Sequence changes in a nanobody designed against SepF

The target is the cell division protein SepF from a Candidatus Aenigmatarchaeota archaeon.

Target sequence: MPILKGFLGKRDETFDEDEFLEVDVDLSHEAGTRVPIKIVRLNEYNDAERIQKAVREGNIVLVKIKTLKERDMTELKRAIERLRKTTTAINGDIVGVDEDYVIVTPSYAHVHRSEAE

Starting nanobody sequence, numbered sequentially: QVQLVESGGGSVQAGGSLRLSCAASGNISSIWNMGWFRQGPGKEREGVASIDIVLRRTYYTDSVKGRFTISQDNAKNTIYLQMNSLKPEDTAMYFCAGTSKVLSSGLRVSDYDYWGRGTQVTVSS

Predicted starting complex, target first:
């Protein structure tokens, strides 16, 4: 399980391998194993609704904040706080990346935070 | 345009506790990340703890994890550093810093634009 091992092997736990009888389910038949990522520009407060909808639909969203940040930092902060409340409600994640972006994720994904960052 | 004023430093024996405060004033709506940095004798300034005050995320350098806690009081535009189980190695000038940047960890000195004058923390053996 390359994807799951990549995430878990870093911290290892190992879980356990014992946790189950391995049933070899061939997931290669499902074309939808890729996780969708949307890139959305946040230009005004109300754009937060579109981002919220995208996250609730299961997309990881990369939010470009530079335009609104340069125009109205207070409006940006309110929009981001609205997104933070949504991620809390759905048990997702929201993290700043560089000066210009915020990543918002559904519950199945989270941004890894390394000690060497 | 932003002013940061630290307080709460002092001398304490190893194992003791101190709480630092940093009050922000001026154009505080421009601030996104704040942090605590320290500079020991003969050493370079280093990140200790940071907080994204919008996303409410905190970061710590390894040597202080489990002992130090950064927190914020938005009503007073103040962040704090609660320092427990202090060690002589924690002796340093502690600086508060702020930036308008959205950062991934916030522990790099070069990312910060606003700095306080610092408050001395001395931990004796």
């Amino acid at each position: 399980m390359p994807i799951l091992k990549g995430f878990l092997g870093k911290r290892d736990e190992t879980f356990d391998e014992d946790e189950f009888l391995e049933v070899d389910v061939d997931l290669s038949h499902e074309a939808g194993t890729r996780v969708p990522i949307k890139i959305v520009r946040l230009n005004e407060y109300n754009d937060a609704e579109r981002i919220q909808k995208a996250v609730r639909e299961g997309n990881i969203v990369l939010v470009k904040i530079k335009t609104l940040k340069e125009r109205d930092m207070t409006e940006l902060k309110r929009a981001i706080e609205r997104l933070r409340k949504t991620t809390t409600a759905i048990n997702g994640d929201i993290v700043g990346v560089d000066e210009d972006y915020v990543i918002v994720t559904p519950s199945y994904a989270h941004v890894h935070r390394s000690e060497a960052e | 345009q932003v002013q940061l004023v630290e307080s709460g430093g002092g001398s304490v024996q190893a194992g003791g506790s101190l709480r630092l405060s940093c009050a922000a004033s001026g154009n505080i709506s421009s601030i996104w990340n704040m942090g605590w940095f320290r500079q020991g004798p003969g050493k370079e300034r280093e990140g200790v703890a940071s907080i994204d005050i919008v996303l409410r995320r905190t970061y710590y350098t390894d040597s202080v994890k489990g002992r130090f806690t950064i927190s914020q009081d938005n009503a007073k535009n103040t962040i704090y550093l609660q320092m427990n189980s202090l060690k002589p190695e924690d002796t340093a000038m502690y600086f508060c810093a702020g930036t308008s940047k959205v950062l991934s960890s916030g522990l790099r000195v070069s990312d910060y634009d606003y700095w306080g004058r610092g408050t001395q923390v001395t931990v004796s053996s």

All structures are computed, and the effect of each change is inferred from them rather than measured.

Consider I31D with T58Y. Relative to the starting design, which is the first reference, predicted affinity is greatly lowered. In the reference, the backbone of binder Ile31 in CDR1 hydrogen-bonds to target Lys77, while Thr58 in CDR2 makes no stable contact. The variant cannot be placed reliably on the target, and neither change can be blamed individually. Both are discarded.

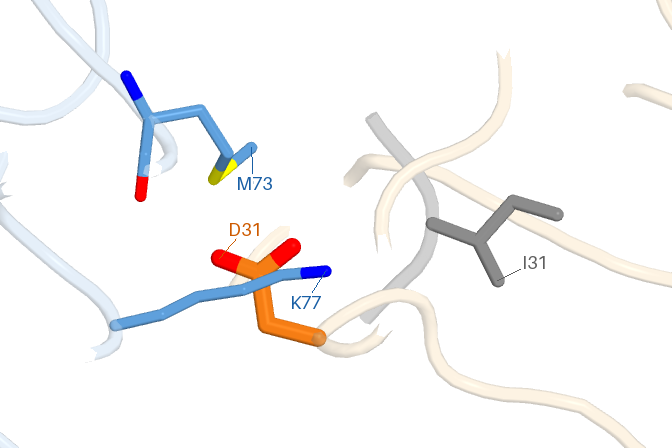
I31D laid onto the reference pose near target Met73 and Lys77, with the old side chain gray, the new one orange and target residues blue. These views use one predicted model apiece and draw its polar contacts as dashes; the text goes by what most predictions agree on, which may be fewer bonds.

Adding R57F to the binder is predicted to make binding weaker. Arg57 in CDR2 forms a salt bridge with target Asp93 and rests against Val95, close to the like-charged Arg113. Phenylalanine lies against target Ile94, Val95 and Arg113 but cannot pair with the aspartate, and binder Ser100 in CDR3 loses its backbone hydrogen bond to target Lys69. Nonpolar contact alone appears to be a poor substitute for a polar interaction here, and Arg57 stays.

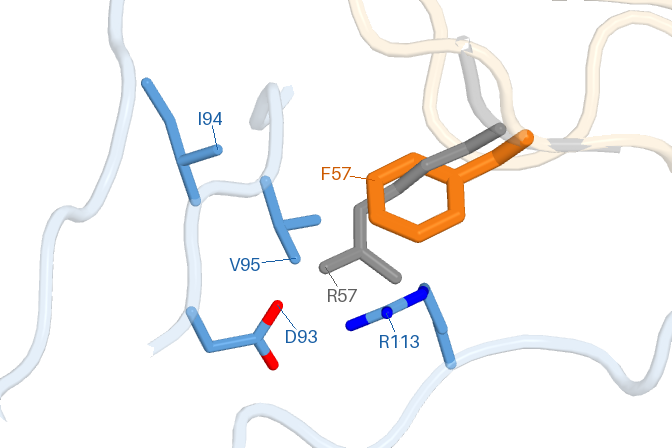
R57F with target Asp93, Ile94, Val95 and Arg113.

If the binder takes on L55R and R57K, its engagement with the target is expected to be severely impaired. Leu55 in CDR2 sits on a hydrophobic patch formed by target Ile80, Ile94 and Val95. No dependable pose emerges for the variant. Lysine conserves the charge at position 57, whereas arginine at 55 would bring a charge onto a nonpolar surface, making it the more plausible cause. The pair is dropped.

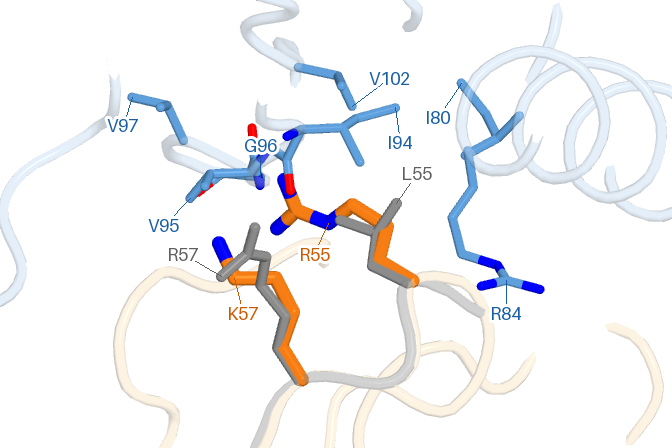
L55R and R57K laid onto the reference pose, with target Ile80, Arg84, Ile94 to Val97 and Val102.

If S29W is introduced, predicted binding weakens sharply. Binder Ser29 in CDR1 hydrogen-bonds through its backbone to Lys77 on a target helix, and the tryptophan variant has no trustworthy placement. A large side chain may disturb the loop geometry that this bond requires. Ser29 is retained.

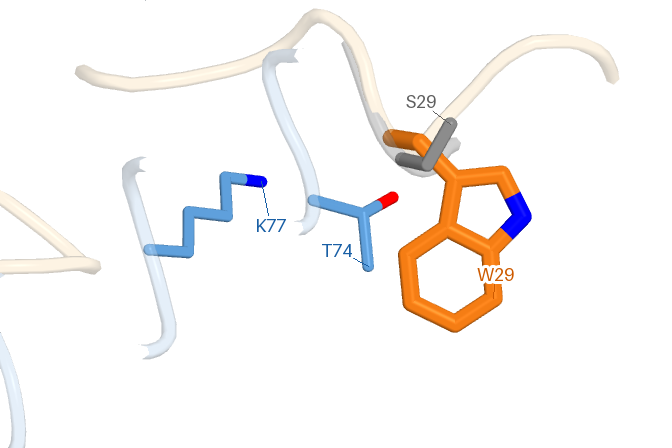
S29W with target Thr74 and Lys77.

Consider R57K alone. Relative to the reference, predicted affinity is raised. Lysine keeps the salt bridge to target Asp93 and remains near Arg113, but no longer rests against Val95. In CDR3, binder Ser104 gains a backbone hydrogen bond to target Asp98, while Lys101 leaves target Glu99. The smaller charged group may fit more easily between Asp93 and Arg113. This result also points to L55R as the damaging member of the earlier pair. R57K is carried forward in the new reference.

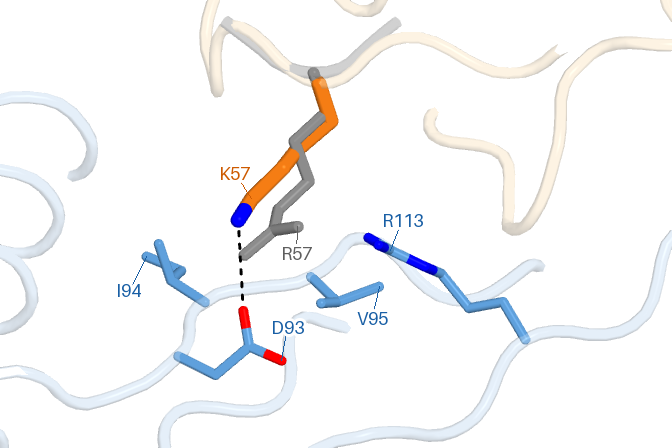
R57K with target Asp93, Ile94, Val95 and Arg113.

Adding L107G is predicted to make binding weaker. Neither leucine nor glycine at this CDR3 position contacts the target consistently. Nevertheless, the backbone hydrogen bonds from binder Ser100 to target Lys69 and from Ser104 to Asp98 disappear, while binder Lys101 returns to target Glu99. The effect seems indirect, perhaps because leucine helps hold the loop in shape. The reference is unchanged.

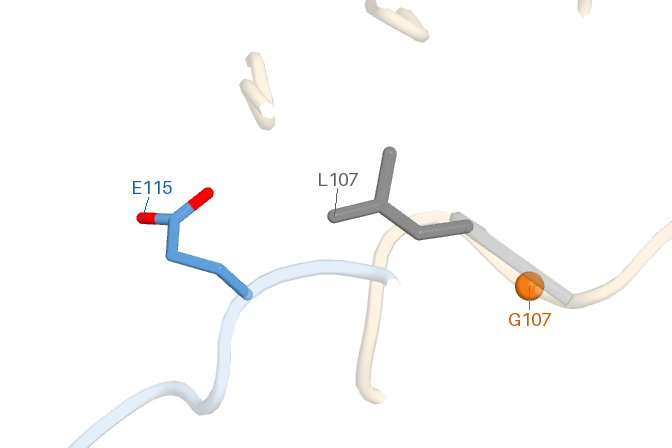
L107G with target Glu115.

If the binder takes on K57Y and L103S, its engagement is expected to be greatly impaired. Tyrosine removes the charge that pairs with target Asp93, and serine replaces a CDR3 leucine that only grazes target Gly96, Val97 and Asp98. With no credible pose for the variant, the contacts cannot apportion the loss. Neither change is kept.

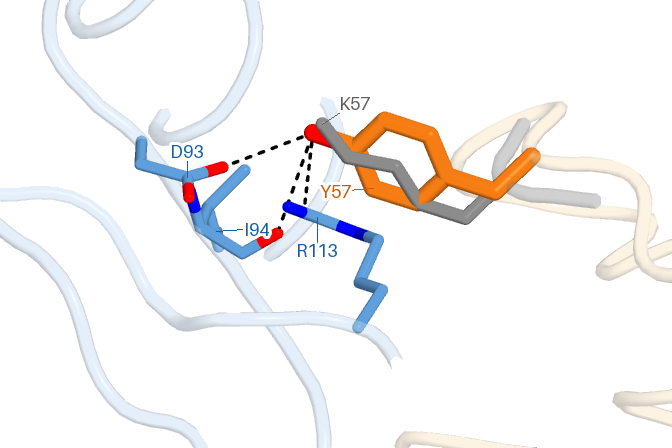
K57Y with target Asp93, Ile94 and Arg113.

If R56Y is introduced, predicted binding stays about the same. In the current reference, Arg56 of CDR2 forms a salt bridge with target Glu81 and lies against the like-charged Arg84. The variant adopts a different pose, in which Tyr56 lies along target Gly96 to Glu99 and hydrogen-bonds to the Val97 backbone. The tie therefore compares different arrangements and does not show that the residues are interchangeable at one site. Arg56 stays.

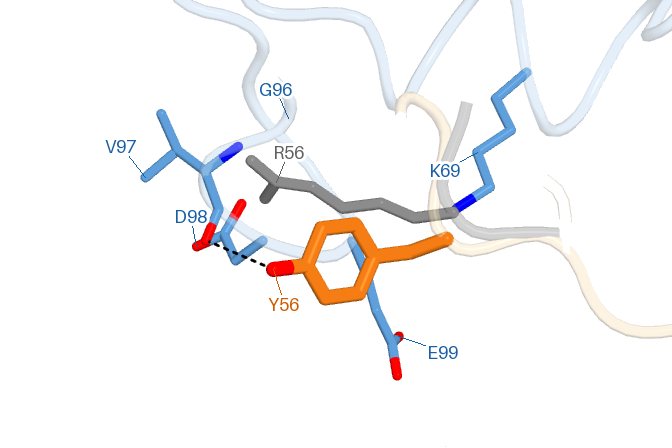
R56Y with target Lys69 and Gly96 to Glu99, the old binder laid onto the new pose.

Consider W32F with S104E. Predicted affinity is lowered by a wide margin. Trp32 of CDR1 rests against Met73, Leu76 and Lys77 on a target helix. In the variant the binder is repositioned: Phe32 meets target Arg84 and Ile94, and the backbone of binder residue 104 bonds to target Lys77 instead of Asp98. A smaller ring may anchor CDR1 less well, and a glutamate near Asp98 could be repelled, but the effects cannot be separated. Both changes are discarded.

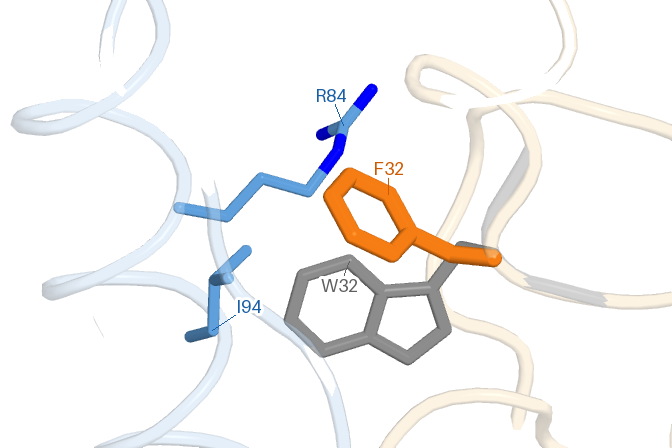
W32F with target Arg84 and Ile94, the old binder laid onto the new pose.

Adding K57H and Y59R is predicted to leave binding little different. Histidine trades the salt bridge with target Asp93 for hydrogen bonds to the Ile94 backbone and to Arg113. Binder Tyr59 in CDR2 lies against target Arg113, whereas Arg59 finds no lasting partner. Binder Ser104 releases target Asp98, and Lys101 regains Glu99. The new hydrogen bonds may offset the losses, suggesting that position 57 can use polar contacts other than a salt bridge. The reference stands.

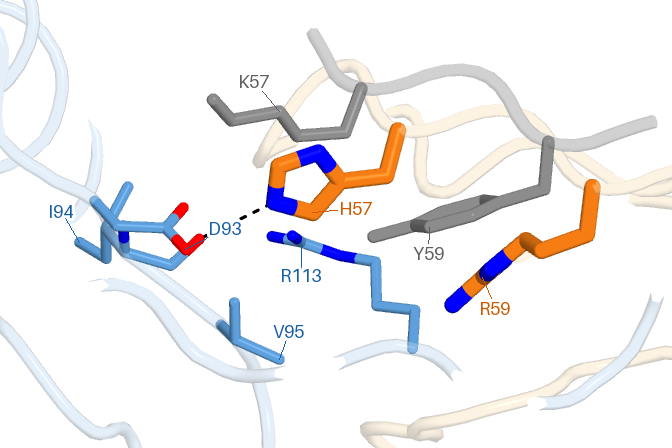
K57H and Y59R with target Asp93, Ile94, Val95 and Arg113.

If the binder takes on V102W, its engagement is expected to be strongly impaired. Binder Val102 in CDR3 sits against target Gly96. Tryptophan reaches further, touching also Ile65, Glu99 and the target's own Val102, but the backbone hydrogen bonds of binder Ser100 and Ser104 are lost. Binder Asp62 moves away from the like-charged target Glu115, evidently without compensating. The bulky ring probably displaces the loop, so broader contact need not mean a better fit. Valine stays.

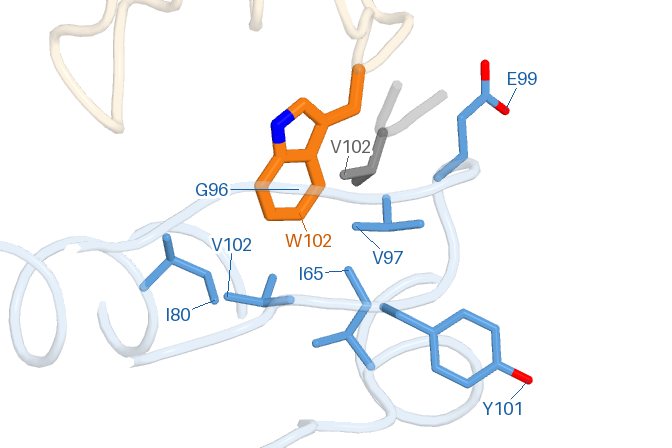
V102W with target Ile65, Ile80, Gly96, Val97, Glu99, Tyr101 and Val102.

If S30G and L103G are introduced, predicted binding weakens greatly. Binder residue 30 only brushes target Met73 before and after, and residue 103 remains in slight contact with target Gly96 and Asp98. Binder Ser104 loses its bond to Asp98, while Lys57 and Lys101 settle against target Arg113 and Glu99, respectively. These modest shifts do not explain so large a loss, although glycines could make both loops too flexible. The pair is dropped.

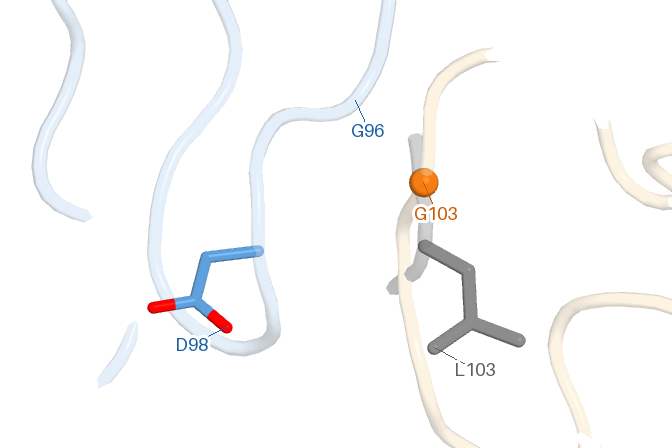
L103G with target Gly96 and Asp98.

Consider K57T with S100F. Predicted affinity is lowered, and the pose changes. Thr57 has no salt bridge to target Asp93 and merely skims Lys77. Binder residue 100 gives up its bond to target Lys69; as phenylalanine, it lies against Arg113 and forms a backbone-to-backbone hydrogen bond with Gly96. The new contacts apparently do not replace the old ones, though neither change is isolated. The reference is retained.

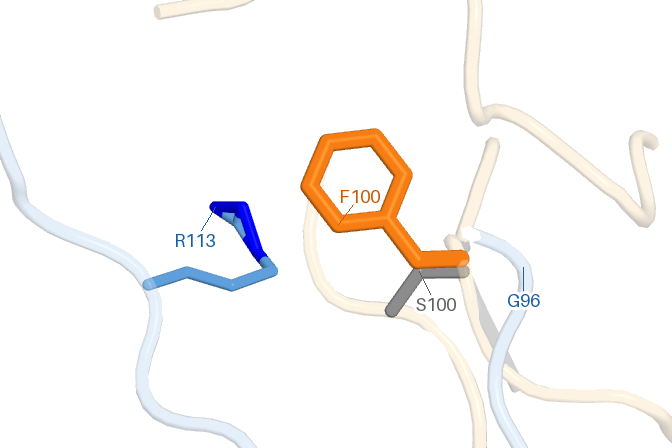
S100F with target Gly96 and Arg113, the old binder laid onto the new pose.

Adding W32F and L107H is predicted to make binding much weaker. Phe32 remains on the target helix at Met73 and Lys77, exchanging Leu76 for Ile80, and binder Val54 gains contact with target Glu81. Unlike the leucine, His107 engages the target's C-terminus, lying against Ala116 and Glu117 and hydrogen-bonding to the backbone of Glu115 and Glu117. However, binder Ser100 and Ser104 lose their backbone hydrogen bonds. Reaching the terminus may pull CDR3 out of position, and the smaller ring at 32 may also contribute. Neither change is kept.

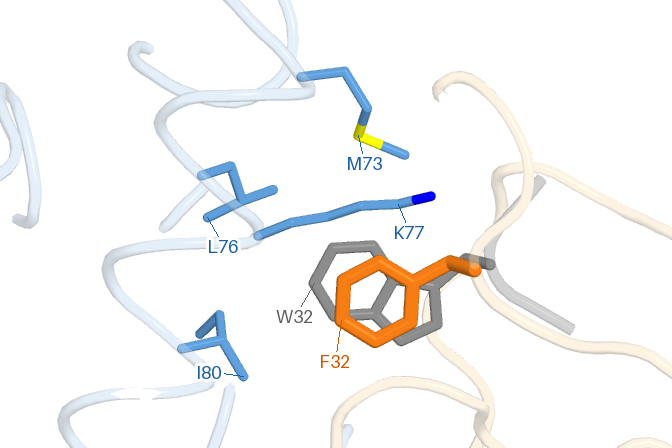
W32F with target Met73, Leu76, Lys77 and Ile80.

If the binder takes on S29T, its engagement is expected to be severely impaired. Threonine adds only a methyl group to the residue whose backbone bonds to target Lys77, yet the variant cannot be positioned with confidence. The contacts offer no direct explanation. Together with S29W, the result suggests that this part of CDR1 tolerates little added bulk. Ser29 stays.

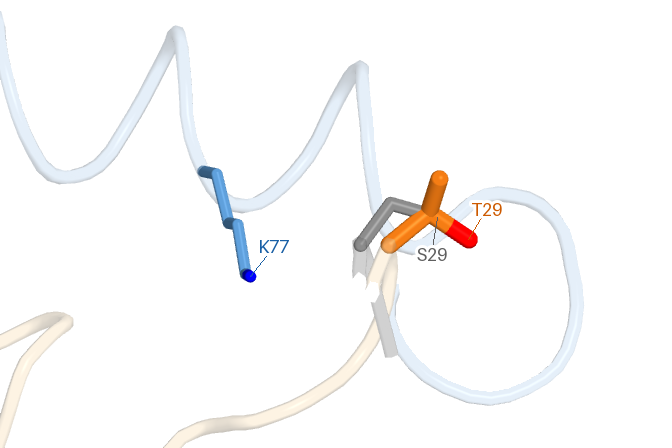
S29T laid onto the reference pose, with target Lys77.

If K57M and L103H are introduced, predicted binding weakens markedly. Methionine resembles lysine in length but has no charge to offer target Asp93, and histidine puts a polar ring in place of the leucine beside target Gly96 to Asp98. No reliable complex is obtained. Every design altering Leu103 has fared much worse, though always with a second change present. Both changes are discarded.

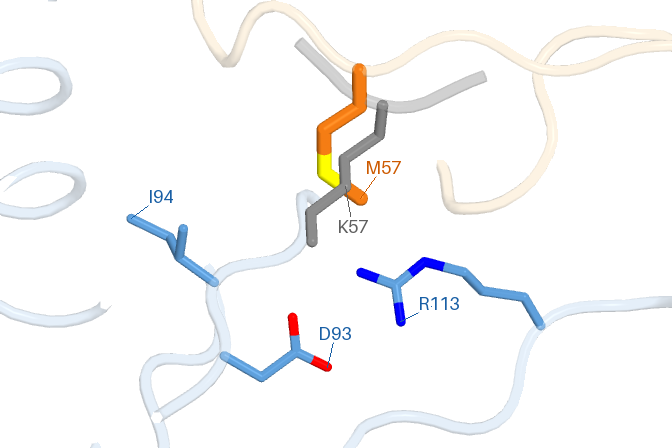
K57M with target Asp93, Ile94 and Arg113.

Consider V102P with S105T. Predicted affinity is raised. Pro102 keeps the valine's contact with target Gly96 and adds Ile65 and Asp100. Also in CDR3, Ser105 only skirts target Ser114, whereas threonine rests against both Arg113 and Ser114. Binder Ser104 exchanges its bond to target Asp98 for a backbone-to-backbone bond with Gly96. New hydrogen bonds also join the binder Thr58 backbone to target Arg113, and binder Tyr59 to the Arg113 backbone. Proline may stiffen the loop in a suitable shape while threonine fills a small gap, but the credit cannot be divided. Both changes enter the new reference.

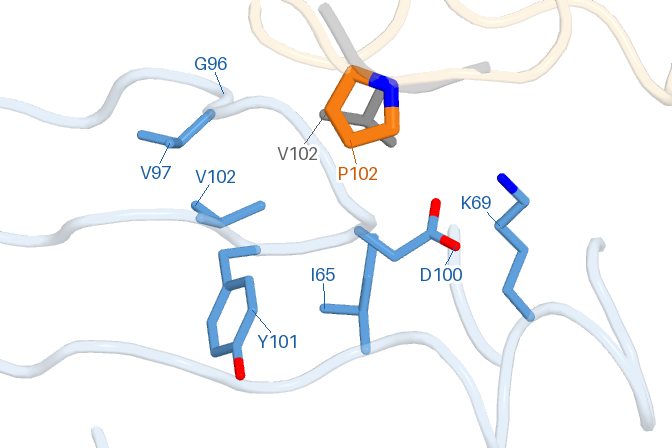
V102P with target Ile65, Lys69, Gly96, Val97, Asp100, Tyr101 and Val102.

Adding L55N is predicted to make binding weaker. Binder Leu55 covers target Ile94 and Val95, whereas asparagine touches only Ile94. Binder Tyr59 and Ser100 lose their hydrogen bonds to target Arg113 and Lys69. Binder Pro102 leaves target Gly96 for Glu99, forming a backbone bond there, and Lys101 also meets Glu99. As with L55R, a polar side chain seems ill suited to this hydrophobic strand surface. Leu55 is retained.

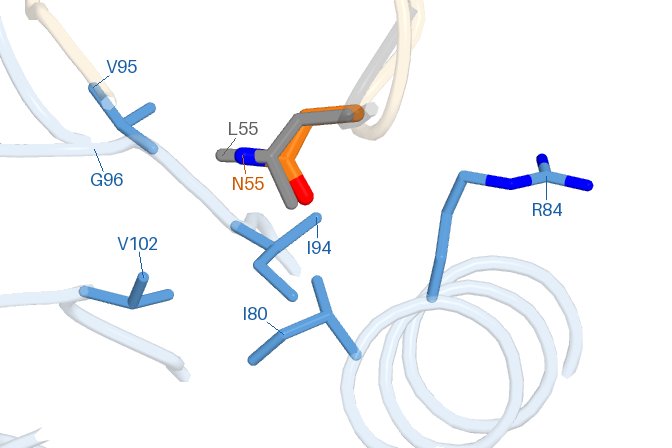
L55N with target Ile80, Arg84, Ile94, Val95, Gly96 and Val102.

The best design overall carries R57K, V102P and S105T. It has a confidently modelled interface and is predicted to bind far better than the starting nanobody.

Final sequence: QVQLVESGGGSVQAGGSLRLSCAASGNISSIWNMGWFRQGPGKEREGVASIDIVLRKTYYTDSVKGRFTISQDNAKNTIYLQMNSLKPEDTAMYFCAGTSKPLSTGLRVSDYDYWGRGTQVTVSS

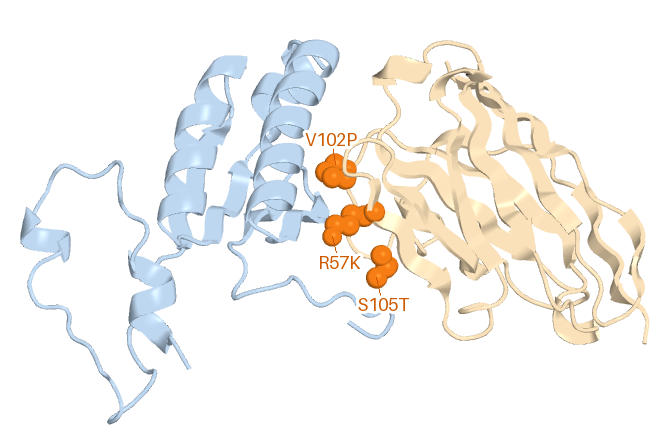
The final complex, with the target pale blue, the binder pale orange and side chains that differ from the start as orange spheres.

Against this target, the predictions favor a CDR1 that presents the backbone of Ser29 and Ile31 to target Lys77, with a small serine at 29 and a large aromatic at 32. Trp32 covers target Ile65, Met73 and Leu76, although its replacement was never tested alone. In CDR2, they favor nonpolar Val54 against target Lys77 and Ile80, and Leu55 against Ile94 and Val95. Beside these, Arg56 pairs with target Glu81, and position 57 suits a polar partner, preferably lysine for target Asp93. Binder Thr58 and Tyr59 hold target Arg113.

In CDR3, the predictions favor compact residues, with Pro102 against target Ile65 and Gly96, Thr105 against Arg113 and Ser114, and backbone hydrogen bonds from Ser100 to target Lys69 and from Ser104 to Gly96 and Arg113. They disfavor added bulk at binder positions 29 and 102, polar or charged residues at 55, a purely hydrophobic residue at 57, and glycine at 107. Replacing Leu103 also appears risky. Extra contacts that cost the loop its bond to target Lys69 consistently accompany weaker predicted binding.